Mutating a minibinder against a ComF family protein

The target is a ComF family protein from Holdemania: MMFVDDSLCGVCRSQLTPVSHQVKLGGLTVRGLVVYDEAFMKMLVQYKECMDEALQDVFLQPWRDRLRRRYRHFTLVPMPSSRAKREKRGFDTISQLFSGLRLPIVELLEKTEDYVQQGSAFQRQQAASHIRLIPGAPIPDGKLLLIDDVLTTGSTLNAAHALLPAADQALVLAVNQRFLPPSFAPFRKLRCQKSAE

The starting binder is: MSIIVRRERRNQVFATVRLDGRTFSASAAYNREDGKLLAAFYAEGKSWVVEILTPRRARLFVRRDGEYVQVAEGPVRIIN

This is the structural model for those sequences.
């Protein structure tokens, strides 16, 4: 059966609320593209379920040229996913979401759960929130940009910054409303997207 | 295996890899560590490293099971 994908078309993207706001998270400056709302969550879930490489630009397309110019000297460092999720999908979701920028992507971080020896399920769950540097991974010369899909609490990004202090910038697709001024009411922004031209 | 490495920007190169009948390419981050010349990139859903051994020879590594494993060695051509 052919999958009919109307969630990633231009109409679906027009339901997102653009953000042009930087969030300070300790020593880290985070840039987000859209508000993390129900429309974004539905679109992201559909993207992950389709696992379609042709849709890699779906979130970045409106900003691709500007982001490519802004970050042209950066190497992208994805926030880690678990080994189980990577094996299930056949690729790293974060790396794939940002691959349309055509900048270097280098995995430097991994979840500690991937290397916890046999132990209790409780010990594996405790390790899932921790990350470490990948042993032997070559740390690139030049500037590093941390990348992730959503800024929710910032705990993963903060942990990554602690491991890579020279990486003081991050780029995410969506930002939780807790980090935005109250003037970013979601229902209001949907009407404004059509008039921005 | 054969590899072409083209300089793109200060710390970036464009790597083209021919391996087992397949060709793939990506922008790669350059690293000069302890006299080693390394180019790291993401392609084919995987993380790769090219280690340039001489101006004409290189090794290719892929990340498997949390480790970088050498999968090939062969000629490299470096283009400025």
């Amino acid at each position: 059966m052919m999958f009919v994908d109307d969630s990633l078309c231009g109409v679906c993207r027009s339901q997102l609320t653009p953000v042009s706001h930087q969030v300070k998270l300790g020593g880290l400056t985070v840039r987000g593209l859209v508000v993390y709302d129900e429309a974004f969550m539905k679109m992201l879930v559909q993207y992950k379920e389709c696992m379609d490489e042709a849709l890699q630009d779906v979130f970045l397309q409106p900003w691709r040229d500007r982001l490519r110019r802004r970050y042209r000297h950066f190497t992208l460092v994805p926030m880690p996913s678990s080994r189980a999720k990577r094996e299930k999908r056949g690729f790293d979701t974060i790396s794939q979401l940002f691959s349309g920028l055509r900048l270097p992507i280098v995995e430097l971080l991994e979840k500690t759960e991937d290397y916890v020896q046999q132990g209790s399920a409780f010990q594996r769950q405790q390790a899932a929130s921790h990350i470490r540097l990948i042993p032997g991974a070559p740390i690139p010369d030049g500037k590093l940009l941390l990348i992730d899909d959503v800024l929710t609490t910032g705990s993963t990004l903060n942990a990554a910054h602690a491991l890579l202090p020279a990486a003081d910038q991050a780029l995410v697709l969506a930002v939780n409303q807790r980090f935005l001024p109250p003037s970013f009411a979601p229902f209001r922004k949907l009407r404004c997207q059509k008039s921005a031209e | 295996m054969s590899i072409i490495v083209r300089r793109e920007r200060r710390n970036q190169v464009f790597a083209t890899v021919r391996l087992d009948g397949r060709t793939f390419s990506a922008s790669a981050a350059y690293n000069r560590e302890d006299g080693k010349l390394l180019a790291a990139f993401y392609a084919e859903g995987k993380s790769w490293v090219v280690e340039i051994l001489t101006p004409r020879r290189a090794r290719l590594f892929v990340r498997r099971d949390g480790e970088y494993v050498q999968v090939a060695e062969g000629p490299v051509r470096i283009i400025n």

All structures and binding effects described here are computed predictions, and none has been measured.

1. Which way does A28→F shift affinity relative to the starting binder, our first reference? Downward: predicted affinity drops sharply. In the binder's third strand, A28 only grazes target P104, and with phenylalanine there the mutant cannot be placed reliably on the target. The ring may be too bulky for this spot, and we keep alanine.

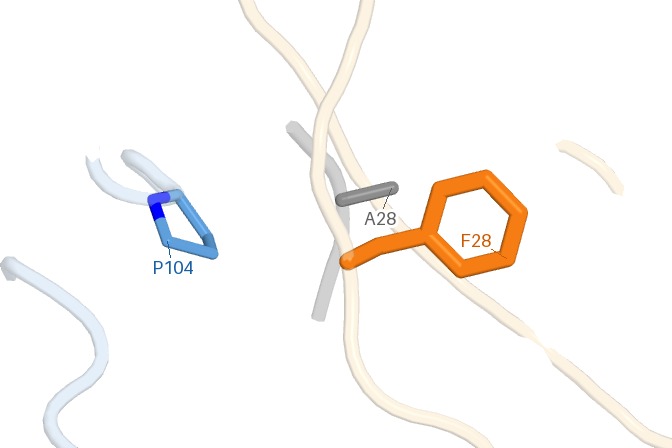
A28→F overlaid on the reference pose near target P104, with the old side chain gray, the new one orange and target residues blue. In every panel, a dashed line is a polar contact in that particular model; a bond that most other predictions lack is treated as absent in the text.

2. Is the S47→H mutant a weaker or stronger partner? Stronger, the prediction says. In strand 5, serine hydrogen-bonds to target E107. Histidine rests against E107 and reaches target D92 and S95 with hydrogen bonds, a plausible use of a ring that can both donate and accept them. Binder Y42 also gains contact with target Q96 and S99. This mutant becomes the reference.

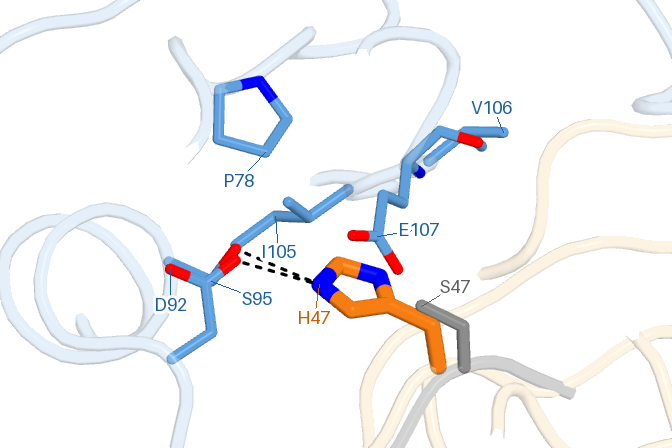
S47→H among target D92, S95 and E107.

3. Would you estimate that S27→Y with F41→M strengthens, weakens or preserves binding? Strengthens it, by the computed estimate. In strand 3, tyrosine gives up serine's hydrogen bond to the backbone of target R102 and lies along R102, L103 and P104. Position 41, in strand 4, only brushes target I105 before and after. We cannot divide the credit, and both mutations enter the reference.

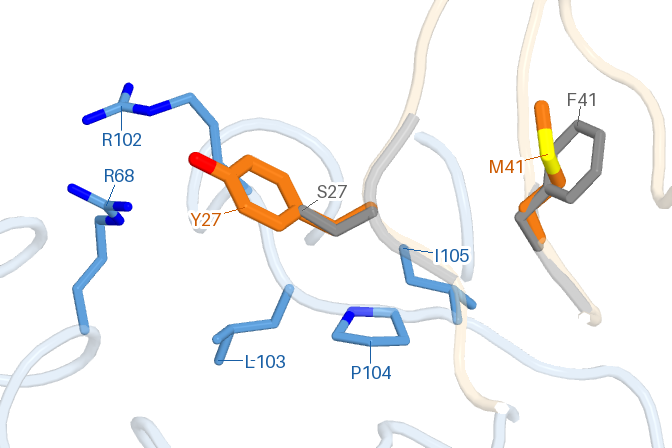
S27→Y and F41→M beside target R68 and R102 through I105.

4. Should D65→L be avoided? Yes, predicted binding drops. This loop aspartate sits near the like charge of target E87, so removing it might seem helpful. Leucine, however, hardly reaches target R83 or E87. The contacts do not explain the loss, and D65 stays.

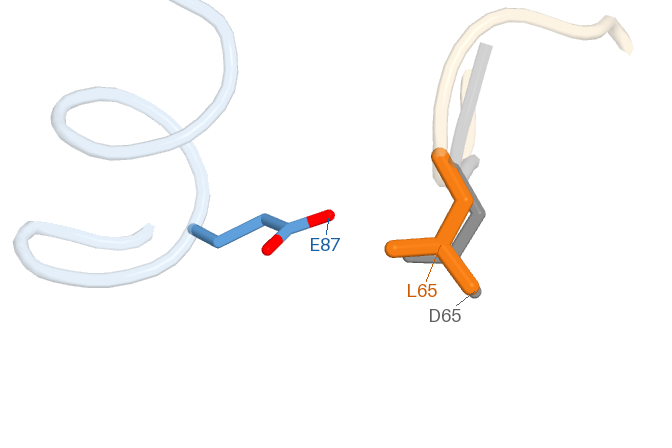
D65→L near target E87.

5. Does R9→S with Q12→F hold the target more firmly than the reference does? No, far less firmly in the model. R9, in strand 1, leans on target R72, while Q12, in strand 2, touches target P104 and hydrogen-bonds to the backbone of R72 and F74. Neither replacement keeps a stable contact, and the binder shifts position. Phenylalanine's inability to form those bonds may matter, but this pair cannot isolate the cause.

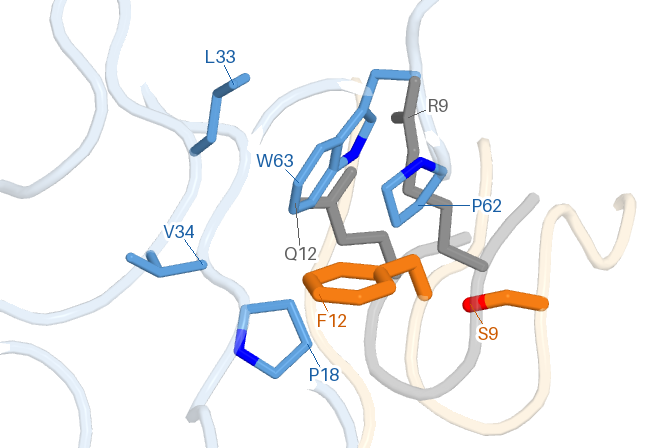
R9→S and Q12→F on superposed binders, with target P18, L33, V34, P62 and W63.

6. Is H47→K expected to increase affinity? No, a large decrease is expected. Histidine bonds to target D92 and S95 and rests on E107, whereas the lysine mutant has no dependable bound arrangement. Nearby acidic residues are apparently not enough to make a long, positive side chain fit.

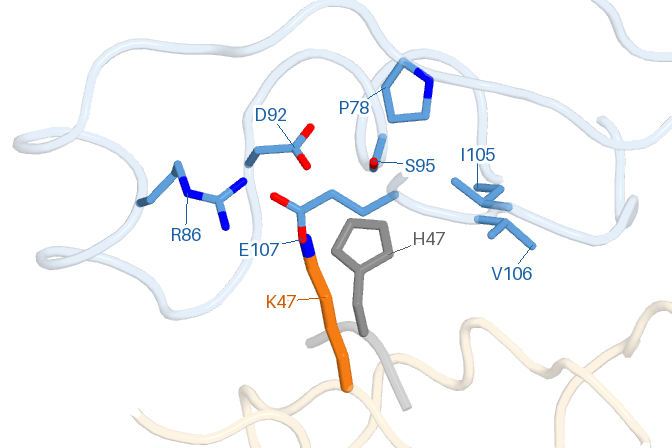
H47→K with target R86, D92, S95 and E107.

7. In which direction do Y27→W and A29→V together move affinity? Downward, according to the prediction. Both larger side chains in strand 3 keep their target partners: R102, L103 and P104 for position 27, and T75, P104 and P140 for position 29. Crowding is possible, but the contacts single out neither mutation, and neither is kept.

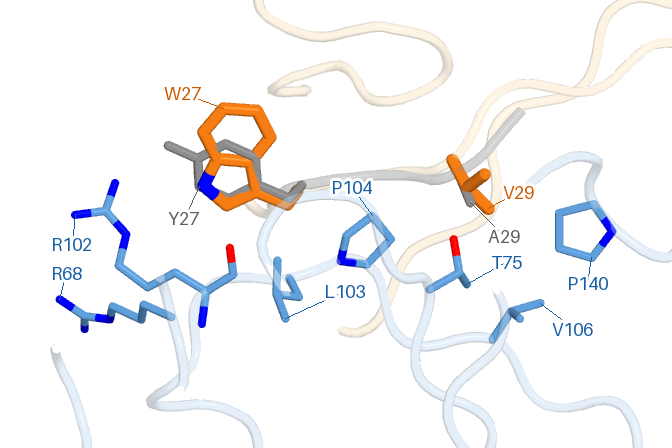
Y27→W and A29→V with target T75, R102, L103, P104 and P140.

8. Does H47→N make a weaker or stronger partner? A much weaker one, as modelled. Asparagine touches and hydrogen-bonds to target E107 but loses histidine's bonds to D92 and S95. Its amide may be too short to reach them, though that alone need not account for so large a drop. Histidine stays.

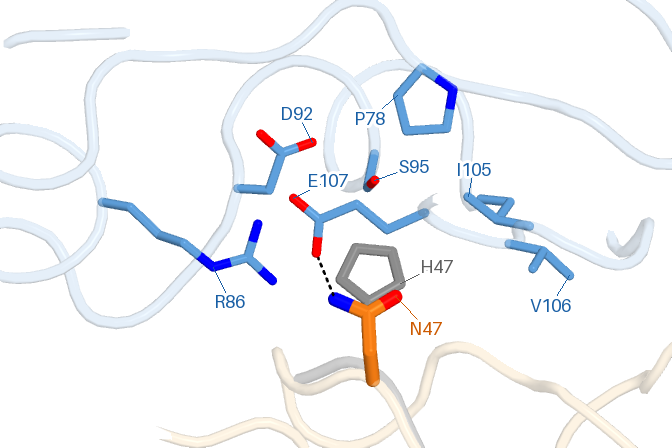
H47→N amid target R86, D92, S95 and E107.

9. What is your estimate for Q12→E: is binding strengthened, weakened or preserved? Greatly weakened, by the calculation. Glutamate still lies against target P104, but the hydrogen bonds to the backbone of R72 and F74 disappear. The two side chains are nearly the same shape, so the likely difference is glutamine's NH₂ group, which can donate to backbone carbonyls as a carboxylate cannot. We keep Q12.

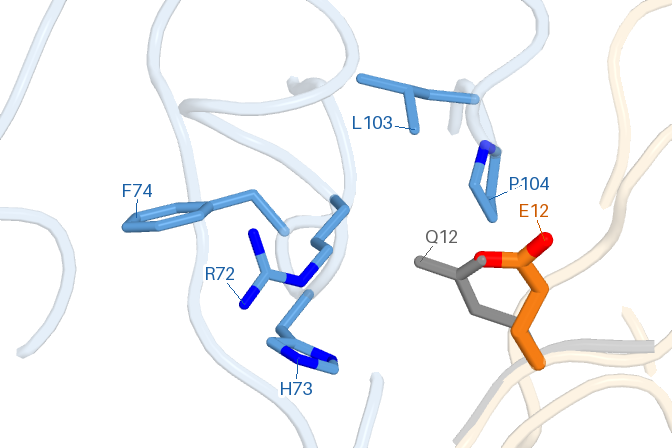
Q12→E beside target R72, F74 and P104.

10. Should we steer clear of Y27→T? Not necessarily; it is predicted to be about neutral. Threonine keeps contact with target L103 and P104 and replaces the ring's packing against R102 with a hydrogen bond to that residue's backbone. The two arrangements seem comparable, and the reference retains tyrosine.

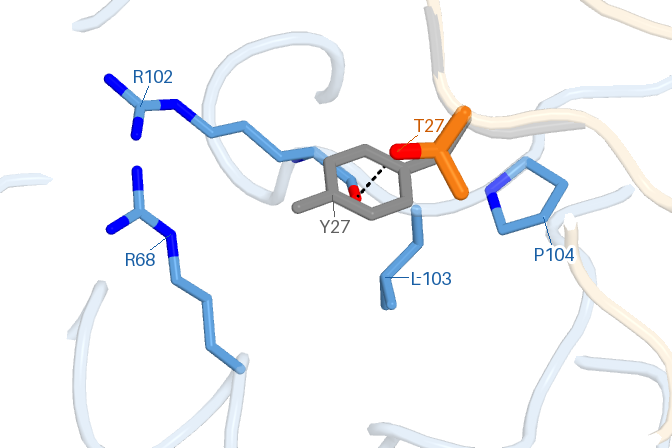
Y27→T with target R68, R102, L103 and P104.

11. Does H47→Q leave the target more firmly bound? No, about as firmly in the prediction. Glutamine trades the bonds to target D92 and S95 for bonds to the backbone of I105 and E107, and nestles against V106 and E107. The new partners plausibly compensate for the old, and the reference is unchanged.

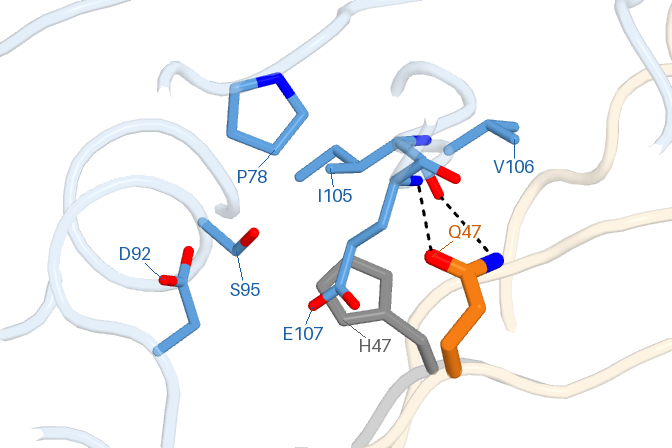
H47→Q among target D92, S95, I105, V106 and E107.

12. Would you expect the reversal H47→S to increase affinity? No, little change is expected. Serine recovers its bond to target E107 and forfeits those to D92 and S95. Given mutant 2, this is surprising, but the binder now carries Y27 and M41, and a salt bridge appears between binder R32 and target D141. Histidine's advantage may depend on context; it remains in the reference.

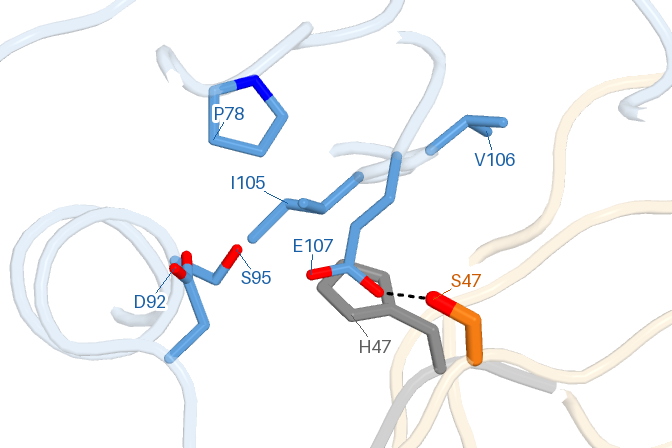
H47→S near target D92, S95 and E107.

13. Which way does N31→F move affinity? Upward: predicted affinity rises. In strand 3, asparagine touches target P138 and I139 and hydrogen-bonds to the I139 backbone. Phenylalanine gives up that bond but covers P140 as well, and binder E33 comes to rest on target P138. This proline-rich loop probably suits a flat, nonpolar ring. The mutant is our new reference.

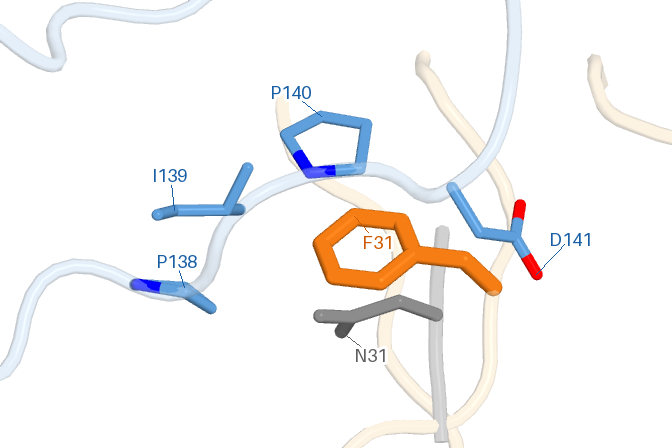
N31→F beside target P138, I139, P140 and D141.

14. Is the Y42→F mutant a weaker or stronger partner? Neither, as computed. In strand 4, the ring still meets target S95, Q96, S99 and I105, and its backbone still pairs with that of I105. The hydrogen bond to Q96 goes, suggesting that the hydroxyl adds little. Y42 stays.

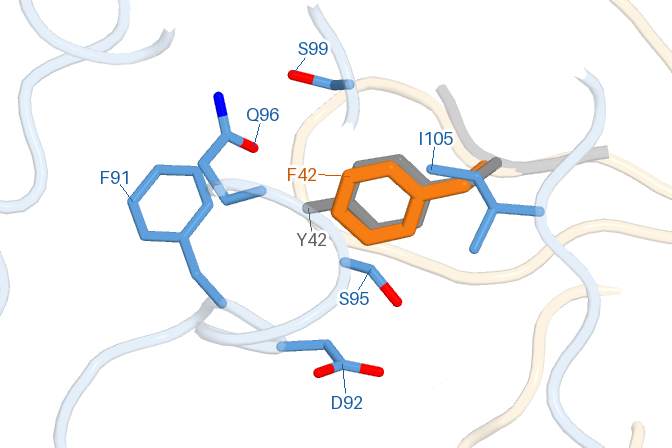
Y42→F with target S95, Q96, S99 and I105.

15. Would you judge that R9→A strengthens, weakens or preserves binding? Preserves it, by this prediction. Arginine lies against target R72, bringing two positive charges together; alanine touches target H73 instead, and binder Q12 loses its bond to the R72 backbone. Relief from repulsion may offset the lost contacts. The reference stands.

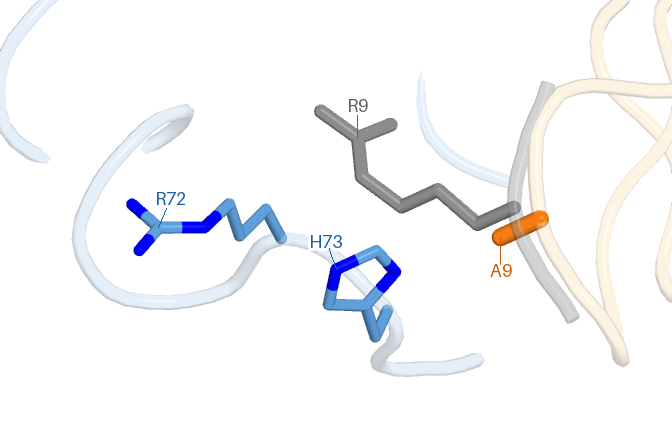
R9→A near target R72 and H73.

16. Is R9→G a mutation to avoid? Not necessarily, since modelled binding is about the same. Glycine gives up the contact with target R72 and finds no lasting substitute. We retain R9, but it looks dispensable, which points to Q12→F as the likelier source of trouble in mutant 5.

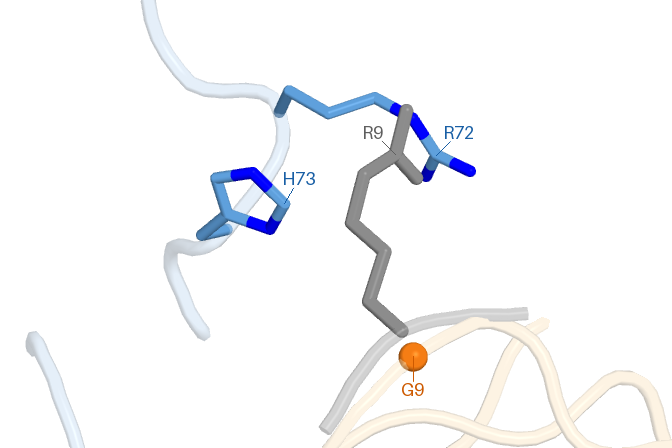
R9→G beside target R72 and H73.

17. Does R63→E give a firmer hold on the target? No, the predicted hold is far weaker. From strand 6, arginine forms salt bridges with target E107 and E110 and leans on I134. With glutamate, no convincing complex emerges, probably because a negative charge would face two others. R63 stays.

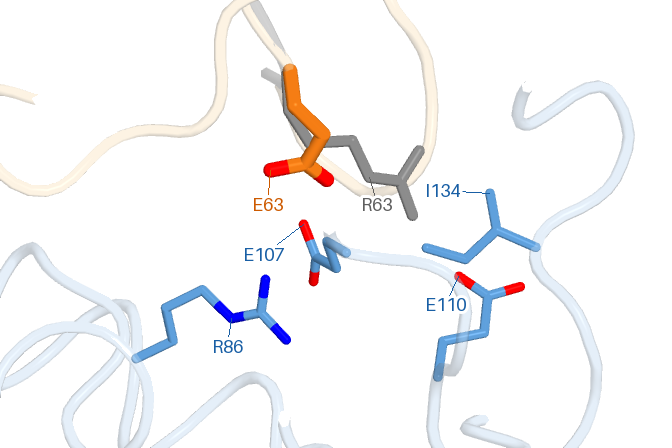
R63→E overlaid on the reference pose, with target R86, E107, E110 and I134.

18. Is M41→F with H47→L expected to raise affinity? No, a steep fall is expected. Position 41 only skims target I105 either way. Leucine still touches target E107 but cannot hydrogen-bond to D92 or S95. Binder R63 also loses its salt bridge to target E110, and binder Y27 its bond to target R68. A nonpolar residue in a polar site is the natural suspect, though the pair does not isolate it. Neither mutation is kept.

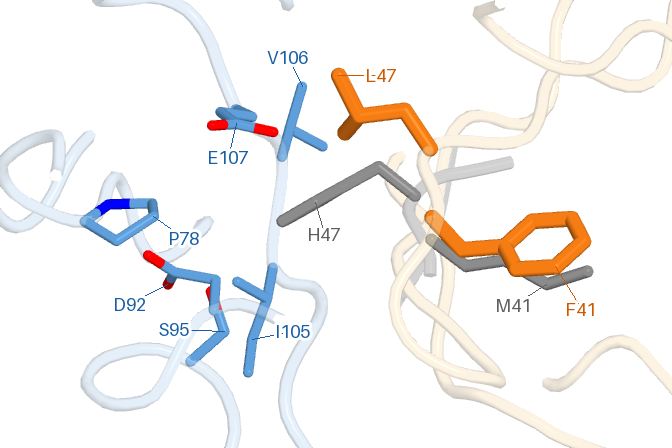
M41→F and H47→L with target D92, S95, I105 and E107.

The best design overall is mutant 13, which carries S27→Y, N31→F, F41→M and S47→H and is predicted to bind far better than the starting binder.

Its sequence is: MSIIVRRERRNQVFATVRLDGRTFSAYAAYFREDGKLLAAMYAEGKHWVVEILTPRRARLFVRRDGEYVQVAEGPVRIIN

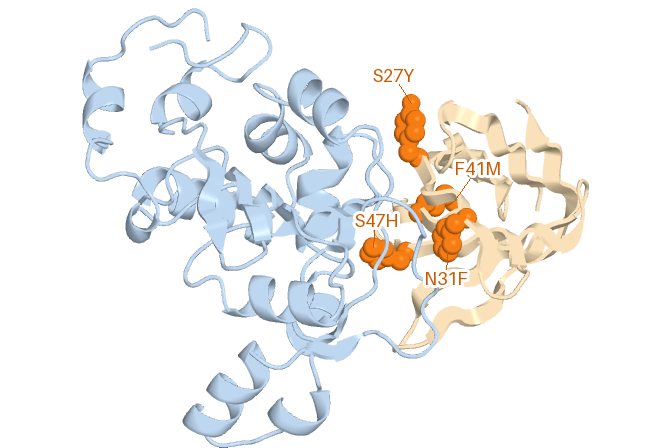
The whole final complex, with the target pale blue, the binder pale orange and side chains that differ from the start as orange spheres.

What, then, does this target want? The predictions favor glutamine at binder position 12, donating hydrogen bonds to the target backbone at R72 and F74; arginine at 63, facing target E107 and E110; and phenylalanine at 31, against target P138 through P140. At binder position 42, either tyrosine or phenylalanine serves against the target helix bearing S95, Q96 and S99.

Binder position 47 is selective among polar residues: histidine is favored, with glutamine and, in one background, serine doing about as well. Position 27 accepts tyrosine or threonine along target R102 through P104, and position 9 needs no side chain.

The predictions argue against giving the binder glutamate at 12 or 63, lysine or asparagine at 47, phenylalanine at 28 or leucine at 65. They also disfavor the pairs R9→S with Q12→F, Y27→W with A29→V, and M41→F with H47→L.